The target was ribonuclease H.

Target sequence: MKLILHTDGAARGNPGPAGIGIVIQDEAGTTLAELGEYIGETTNNVAEYRALLRALQEARRLGADSVGIRADSELLVRQVNGQYRVRHPNLVPLHAAVMAELKDFTSFSIAHVPRKENARADALANWALDQTKLAPGKLS

Starting binder sequence: NMKSYDDIMDLVEKVFYKKLPKHQLSVAFDEAYDYALEVVRTGNFPTEKEAREEIEKIIKKVRALQ

A model of the two together, with the target as the first chain:
Amino acid sequence: MKLILHTDGAARGNPGPAGIGIVIQDEAGTTLAELGEYIGETTNNVAEYRALLRALQEARRLGADSVGIRADSELLVRQVNGQYRVRHPNLVPLHAAVMAELKDFTSFSIAHVPRKENARADALANWALDQTKLAPGKLS
Amino acid sequence: NMKSYDDIMDLVEKVFYKKLPKHQLSVAFDEAYDYALEVVRTGNFPTEKEAREEIEKIIKKVRALQ
């Protein structure tokens, strides 16, 4: 079974309060899962990676053997594709965890999508942030 | 002129590890990623001198936050 994963990480400040949003669909476009989750204070790039890692774990729980990943982060997409090296000390372990999860799938693809094509994942991430009642990214 | 994203980030990494303590690297690399991605998007690749000047601006900004 192949699943399509739409992921988004959002931080209100960099660093700041952060959330992740995940939409998992089958190839027919049927939504199988949606998740919004507050992940604490972190950076935008960390949040993007954590959204992808969580989505891969959920796709495995749903029994996917192949995944198509859609993300709004150009940096994440190019780093996962091996086009850009990962140098940030906080991203190195997250990238390694993502690559380890991907090794257990029969196949994967990853593509950058425009923000408007990732709107539901973005909405879930922001919904999770709104549920915390925390002031957006104003602690620095 | 610098020739690629990885050329810029090689220089960034060399300068950051020389001049910044470990706890400042996270914020510094986020700023450097934004800079390198903008260079790639515009195609306006800098000279090494210009890149070093931008890297020093990032270092000053990060040091001012800590």
């Amino acid at each position: 079974m192949k699943l399509i994963l739409h992921t988004d990480g959002a931080a209100r400040g960099n660093p700041g309060p952060a959330g992740i949003g995940i939409v998992i669909q089958d190839e027919a476009g049927t939504t199988l899962a949606e998740l919004g989750e507050y992940i604490g204070e972190t950076t935008n790039n960390v949040a993007e990676y954590r959204a992808l890692l969580r989505a891969l774990q959920e796709a495995r729980r749903l029994g996917a053997d192949s995944v198509g990943i859609r993300a709004d982060s150009e940096l994440l997409v190019r780093q996962v594709n091996g086009q850009y090296r990962v140098r940030h000390p906080n991203l190195v372990p997250l990238h390694a965890a993502v690559m380890a999860e991907l090794k257990d799938f029969t196949s994967f693809s990853i593509a950058h999508v425009p923000r408007k094509e990732n709107a539901r994942a973005d909405a879930l991430a922001n919904w999770a942030l709104d549920q915390t009642k925390l002031a957006p990214g104003k602690l620095s | 002129n610098m020739k690629s994203y990885d050329d810029i980030m090689d220089l960034v990494e060399k300068v950051f590890y020389k001049k910044l303590p470990k706890h400042q690297l996270s914020v510094a690399f986020d700023e450097a990623y934004d800079y390198a991605l903008e260079v790639v998007r515009t195609g306006n690749f800098p000279t090494e001198k210009e890149a070093r000047e931008e890297i020093e601006k990032i270092i000053k900004k990060v040091r001012a936050l800590q």

Every structure and effect on binding described here came from computational prediction, and none was measured.

## Design 1: Met9

Met9 in the binder's first helix was mutated to Trp, and the design was predicted to bind worse than the starting sequence. Neither could be placed on the target with confidence, so no contacts explained the difference. The starting sequence remained the current lead.

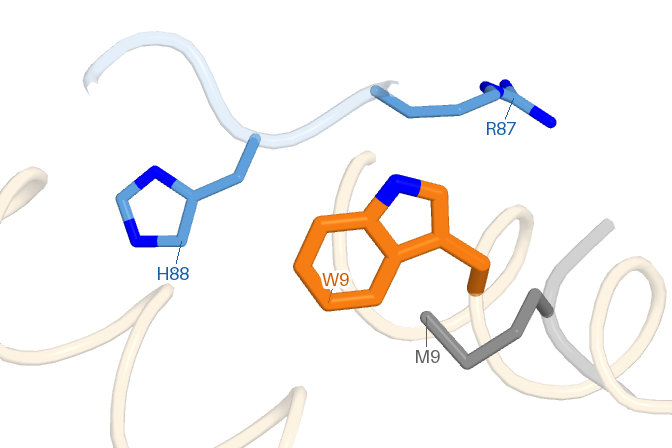
Met9 to Trp near target Arg87 and His88, with the old side chain in gray, the new one in orange and target residues in blue. Throughout, dashed lines are the polar contacts of just the one model drawn; the text counts only contacts that most of the models share.

## Design 2: Tyr33 and Val40

Tyr33 to Trp and Val40 to Ile, both in the binder's second helix, gave a poorer predicted binder. Each enlarged a side chain while keeping its general character. The binding pose stayed uncertain, and the two effects could not be separated.

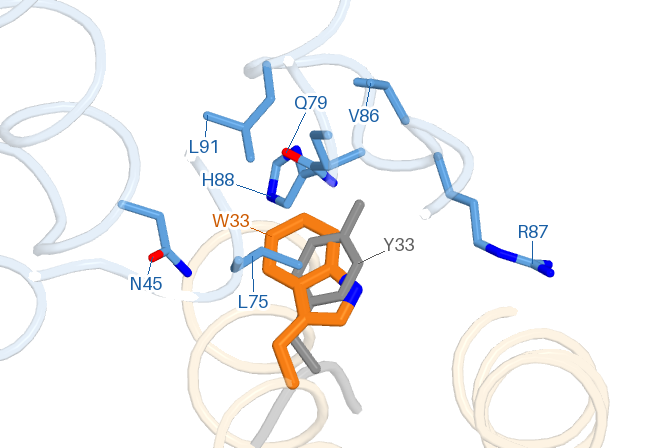
Tyr33 to Trp, with target residues including Leu75, Arg87 and His88.

## Design 3: Met9 and Asp10

With Met9 to Trp and Asp10 to Tyr, the binder was predicted to bind worse. The pair added aromatic bulk to the first helix and removed a negative charge, without producing a dependable pose.

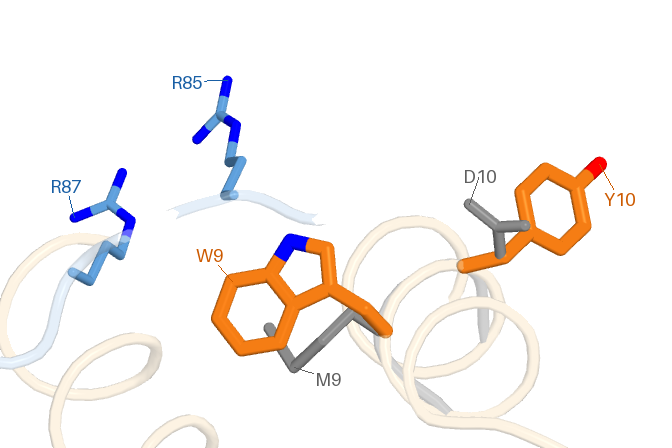
Met9 to Trp and Asp10 to Tyr near target Arg85 and Arg87, with the old binder laid onto the new pose.

## Design 4: Asp30

Mutating Asp30 to Phe in the second helix made a poorer predicted binder. A small hydrogen-bond acceptor became a large nonpolar ring, but with no reliable placement before or after, the cause was unclear.

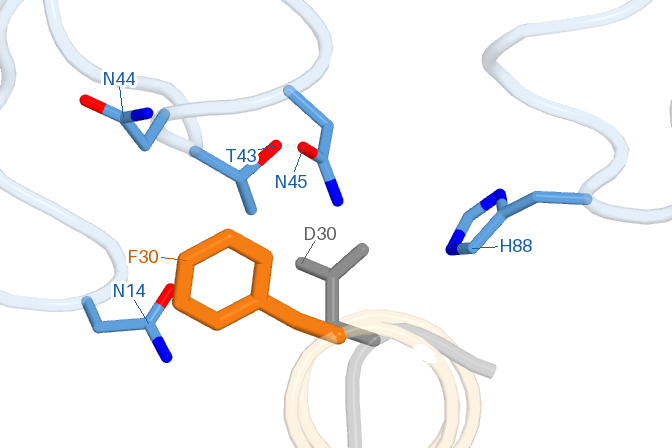
Asp30 to Phe, with target Asn14, Thr43, Asn44, Asn45 and His88.

## Design 5: Tyr5 and Asp6

The design carrying Tyr5 to Trp and Asp6 to Tyr was predicted to bind worse. Large aromatic rings can bury considerable surface, but these, near the start of the first helix, did not settle the binder onto the target.

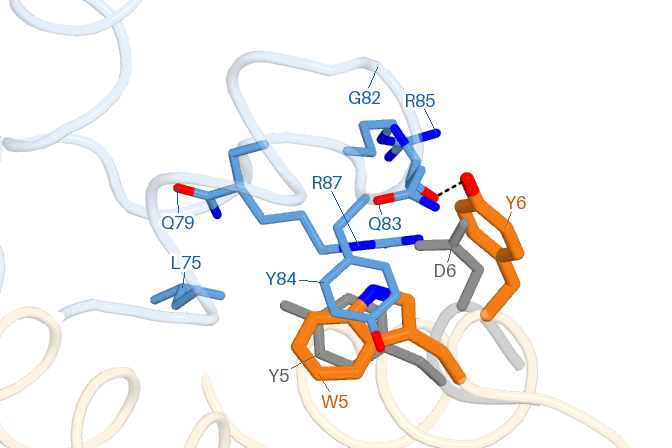
Tyr5 to Trp and Asp6 to Tyr, with target residues including Leu75, Tyr84, Arg85 and Arg87.

## Design 6: Asp30 and Arg41

Asp30 to Asn together with Arg41 to Asp yielded a poorer predicted binder. One charge on the second helix was neutralized and another reversed. The pose was again too uncertain to interpret.

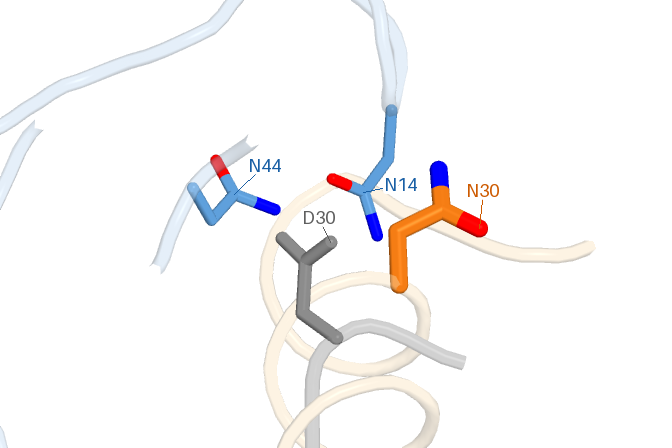
Asp30 to Asn near target Asn14 and Asn44, with the old binder laid onto the new pose.

## Design 7: Asp10 and Glu13

After Asp10 to Pro and Glu13 to Lys, the design was predicted to bind worse. Both removed an acid from the first helix, and proline also lacks the backbone NH that helical hydrogen bonding requires. Either change could have mattered, but there were no trustworthy contacts to compare.

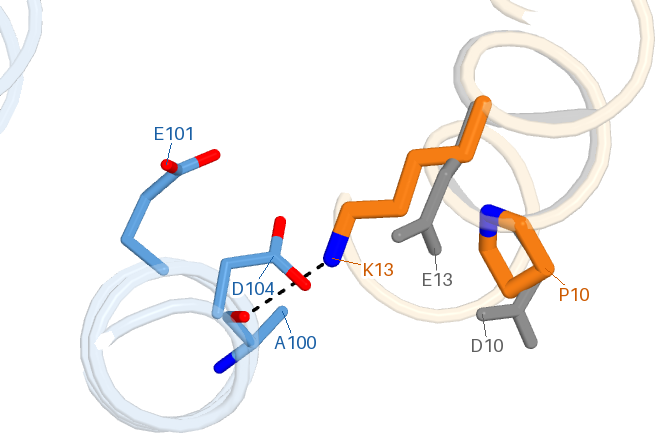
Asp10 to Pro and Glu13 to Lys near target Ala100, Glu101 and Asp104, with the old binder laid onto the new pose.

## Design 8: Tyr5

Tyr5 to Phe gave a better predicted binder, which became the current lead. The complex now had a confident pose, with the binder's Phe5 resting against target Leu75 and Tyr84.

The mutation removed only a hydroxyl group. Burying a hydroxyl is costly unless it finds a hydrogen-bond partner, so the plain ring probably suited this hydrophobic patch better.

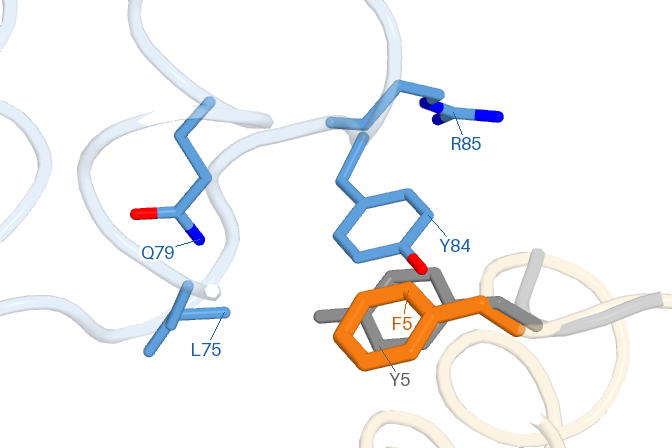
Tyr5 to Phe, with target Leu75, Gln79, Tyr84 and Arg85.

## Design 9: Asp10 and Leu37

Asp10 to Met and Leu37 to Pro were introduced into the Phe5 lead, and the result was predicted to bind far worse. In the lead, Asp10 formed salt bridges with target Arg85 and Arg87, while Leu37 only grazed target Leu75 and Tyr84.

The mutant had no reliable pose. Methionine could not supply the charge for those bridges, and proline may have distorted the second helix.

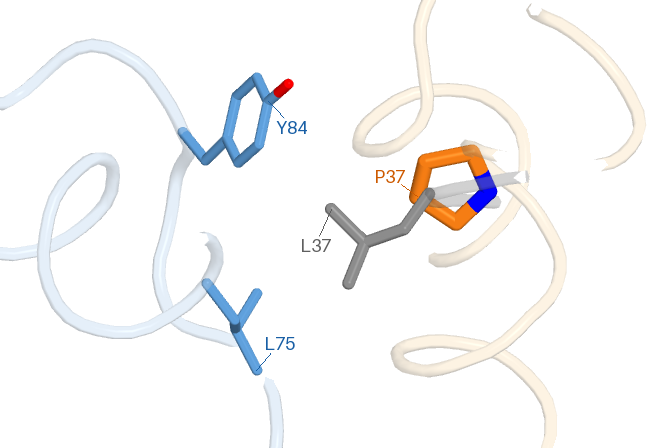
Leu37 to Pro near target Leu75 and Tyr84, with the variant laid onto the earlier design's pose.

## Design 10: Val40 and Arg41

Combining Val40 to Ala with Arg41 to Leu produced a poorer predicted binder, whose placement was uncertain. The binder's Val40 had made only slight contact with target Tyr84, whereas Arg41 had formed a salt bridge with target Glu74. Losing that charge pair was the more obvious cost, although neither mutation was tested alone.

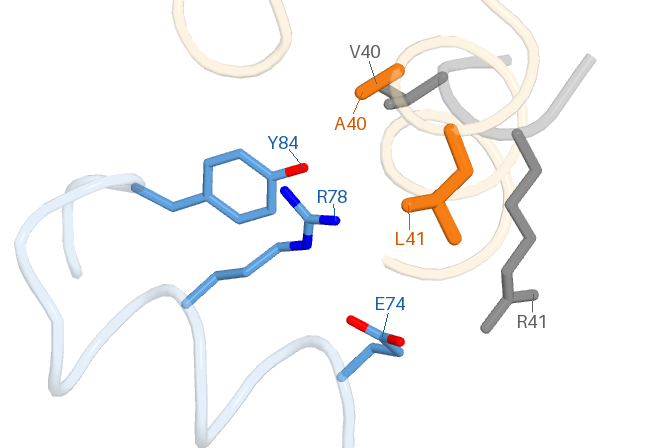
Val40 to Ala and Arg41 to Leu, with target Glu74, Arg78 and Tyr84.

## Design 11: Gln24

With Gln24 to Met, the design was predicted to bind about as well as the current lead, which was retained. Neither side chain at this second-helix position touched the target consistently, which probably explained why exchanging an amide for a thioether mattered so little.

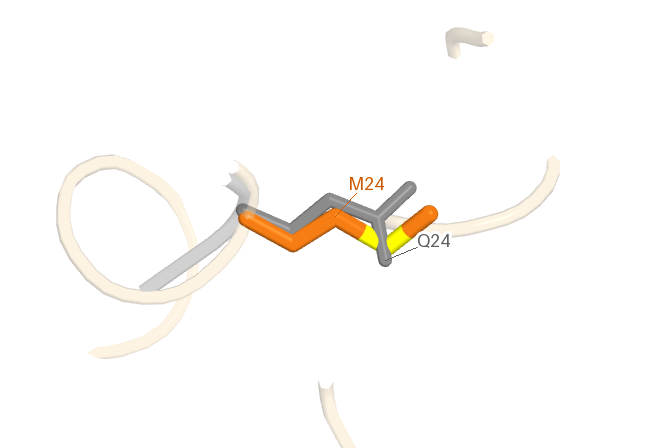
Gln24 to Met, with no target residue close enough to be drawn.

## Design 12: Met9 and Ser26

Met9 to Trp paired with Ser26 to Phe made a much poorer predicted binder. In the lead, Met9 lay against target Arg87. Ser26 hydrogen-bonded to target His88 and Asn90, and its backbone also bonded to His88.

No dependable pose survived. Phenylalanine lacked serine's hydroxyl and may have crowded this target loop, while tryptophan may have fitted less readily than flexible methionine.

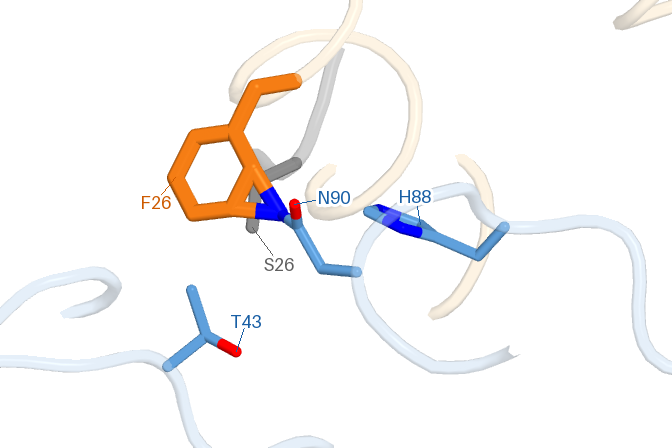
Ser26 to Phe, with target Thr43, His88 and Asn90.

## Design 13: Met9 and Tyr33

The binder bearing Met9 to Trp and Tyr33 to Gln was predicted to bind far worse, and its pose became uncertain. Besides replacing the methionine beside target Arg87, it gave up a tyrosine that had packed against target Leu75 and His88 and hydrogen-bonded to the His88 backbone. Since Trp9 had been unfavorable on its own in design 1, the decline did not show that Tyr33 was essential.

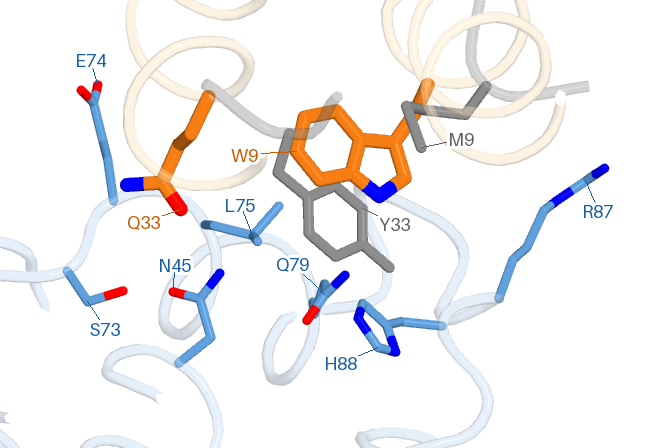
Met9 to Trp and Tyr33 to Gln, with target residues including Leu75, Arg87 and His88.

## Design 14: Phe5 and Phe29

Phe5 to His and Phe29 to Arg resulted in a far poorer predicted binder, with no confident placement. The lead's Phe5 had covered target Leu75 and Tyr84, and its Phe29 had leaned on target His88 and Pro89.

Both nonpolar rings gave way to more polar groups, which probably weakened packing on both helices. Arg29 may also have been repelled by target Arg87.

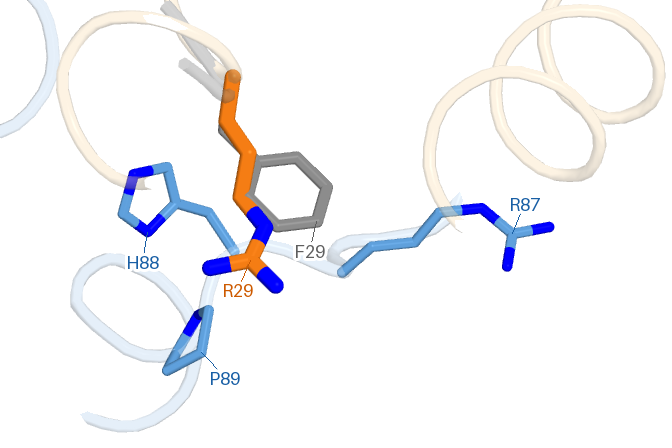
Phe29 to Arg, with target Arg87, His88 and Pro89.

## Design 15: Phe5 and Asp6

Mutating Phe5 to Ile and Asp6 to Tyr gave a design predicted to bind much worse, again without a reliable pose. The binder's Asp6 had packed against target Arg85 and hydrogen-bonded to its backbone. It had also engaged target Arg87 through a salt bridge and a backbone hydrogen bond.

Tyrosine could not reproduce the charge pairing. Isoleucine, though hydrophobic, may have been a poor substitute for the flat ring beside target Leu75 and Tyr84.

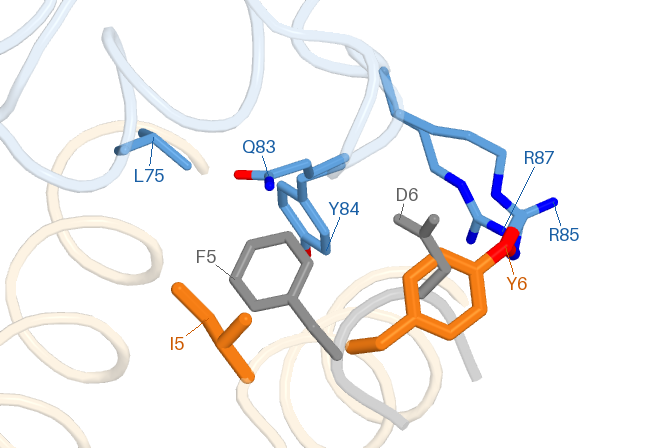
Phe5 to Ile and Asp6 to Tyr, with target residues including Leu75, Tyr84, Arg85 and Arg87.

## Design 16: Asp6 and Tyr33

Asp6 to Glu with Tyr33 to Asp was predicted to bind better, and both mutations joined Phe5 in the current lead. Glu6 kept the salt bridge to target Arg87 and the hydrogen bond to the Arg85 backbone, though not the other contacts of Asp6. Asp33 still touched target Leu75 but lost the tyrosine's interactions with His88.

Elsewhere, binder Val27 gained packing against target Pro15, binder Phe29 reached target Arg87, and binder Asp30 hydrogen-bonded to the backbone of target Asn44. A smaller residue at position 33 may have let the second helix settle differently, and its charge may have suited the arginine-bearing loop. Neither mutation could be credited alone.

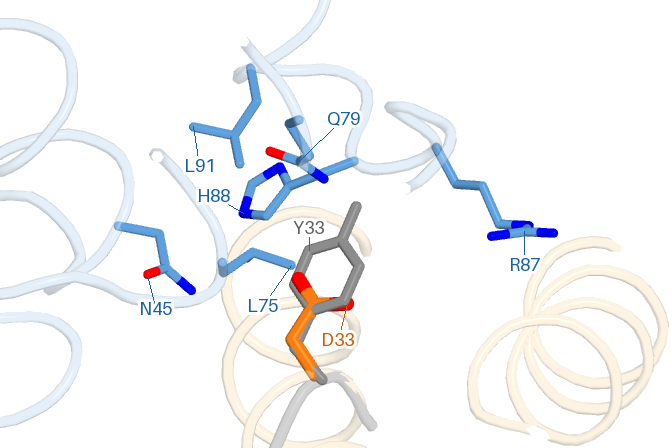
Tyr33 to Asp, with target residues including Asn45, Leu75, Arg87 and His88.

## Design 17: Gln24 and Glu31

Adding Gln24 to Met and Glu31 to Tyr produced a far better predicted binder, and both were kept. Met24 still had no lasting contact with the target. Glu31 had only brushed target Asn14, whereas Tyr31 packed against it and hydrogen-bonded to its backbone. Since Met24 had made little difference in design 11, Tyr31 was the likelier cause, its ring supplying surface and its hydroxyl a polar partner.

Other contacts shifted too. Binder Asp30 now packed against target His88, Asp34 hydrogen-bonded to target Asn45, and Leu37 packed against target Leu75. Binder Leu25 lost its contact with target Pro89, and the bond from Asp30 to the target's Asn44 backbone disappeared.

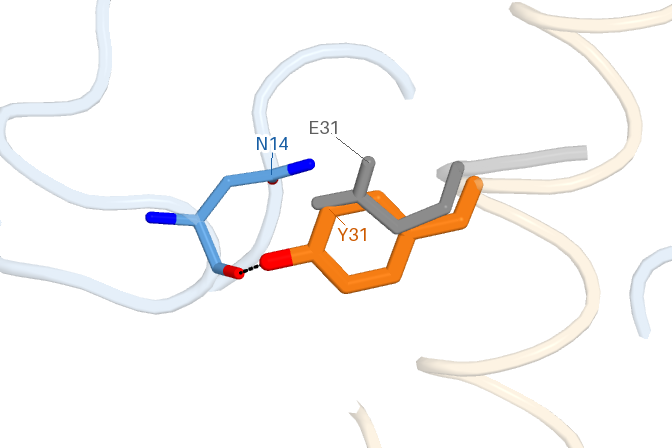
Glu31 to Tyr beside target Asn14.

## What the predictions favored

Design 17 was the best overall, with a confident interface, and was predicted to bind far better than the starting sequence. It carried Tyr5 to Phe, Asp6 to Glu, Gln24 to Met, Glu31 to Tyr and Tyr33 to Asp.

Final binder sequence: NMKSFEDIMDLVEKVFYKKLPKHMLSVAFDYADDYALEVVRTGNFPTEKEAREEIEKIIKKVRALQ

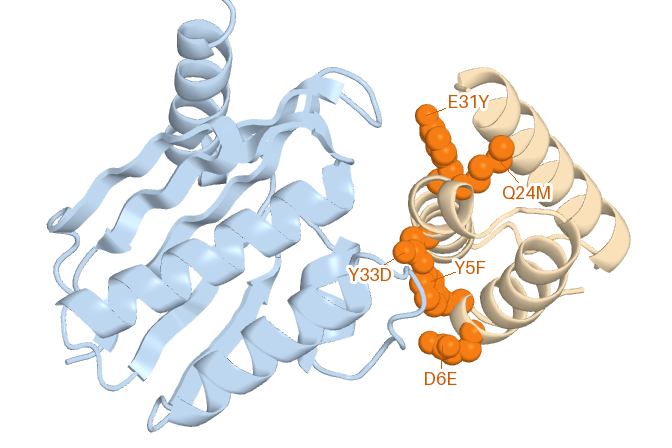
The final complex, with the target in pale blue, the binder in pale orange and side chains that differ from the start as orange spheres.

On the binder's first helix, the predictions favored a nonpolar ring, Phe5, against target Leu75 and Tyr84. Beside it, the acids Glu6, Asp10 and Glu13 all paired with target Arg87, and Asp10 also with Arg85. Flexible Met9 packed along target Arg87.

On the second helix, the favored design used small polar residues at the target's polar groups: Ser26 at His88 and Asn90, Asp30 among Asn14, Thr43, Asn45 and His88, and Asp34 at Asn45. Packing came from Val27 on target Pro15, Phe29 on target Arg87 to Pro89, and Leu37 on target Glu74 and Leu75. Tyr31 gave target Asn14 both a ring and a hydrogen bond, a short Asp33 sufficed beside target Leu75, and basic Arg41 complemented target Glu74.

The predictions disfavored Trp at binder position 9 and Phe at position 30. With less certainty, because the mutations came in pairs, they also argued against proline within the helices, bulk at position 26, replacing Phe5 or Phe29, and removing the charges that faced target Glu74, Arg85 and Arg87.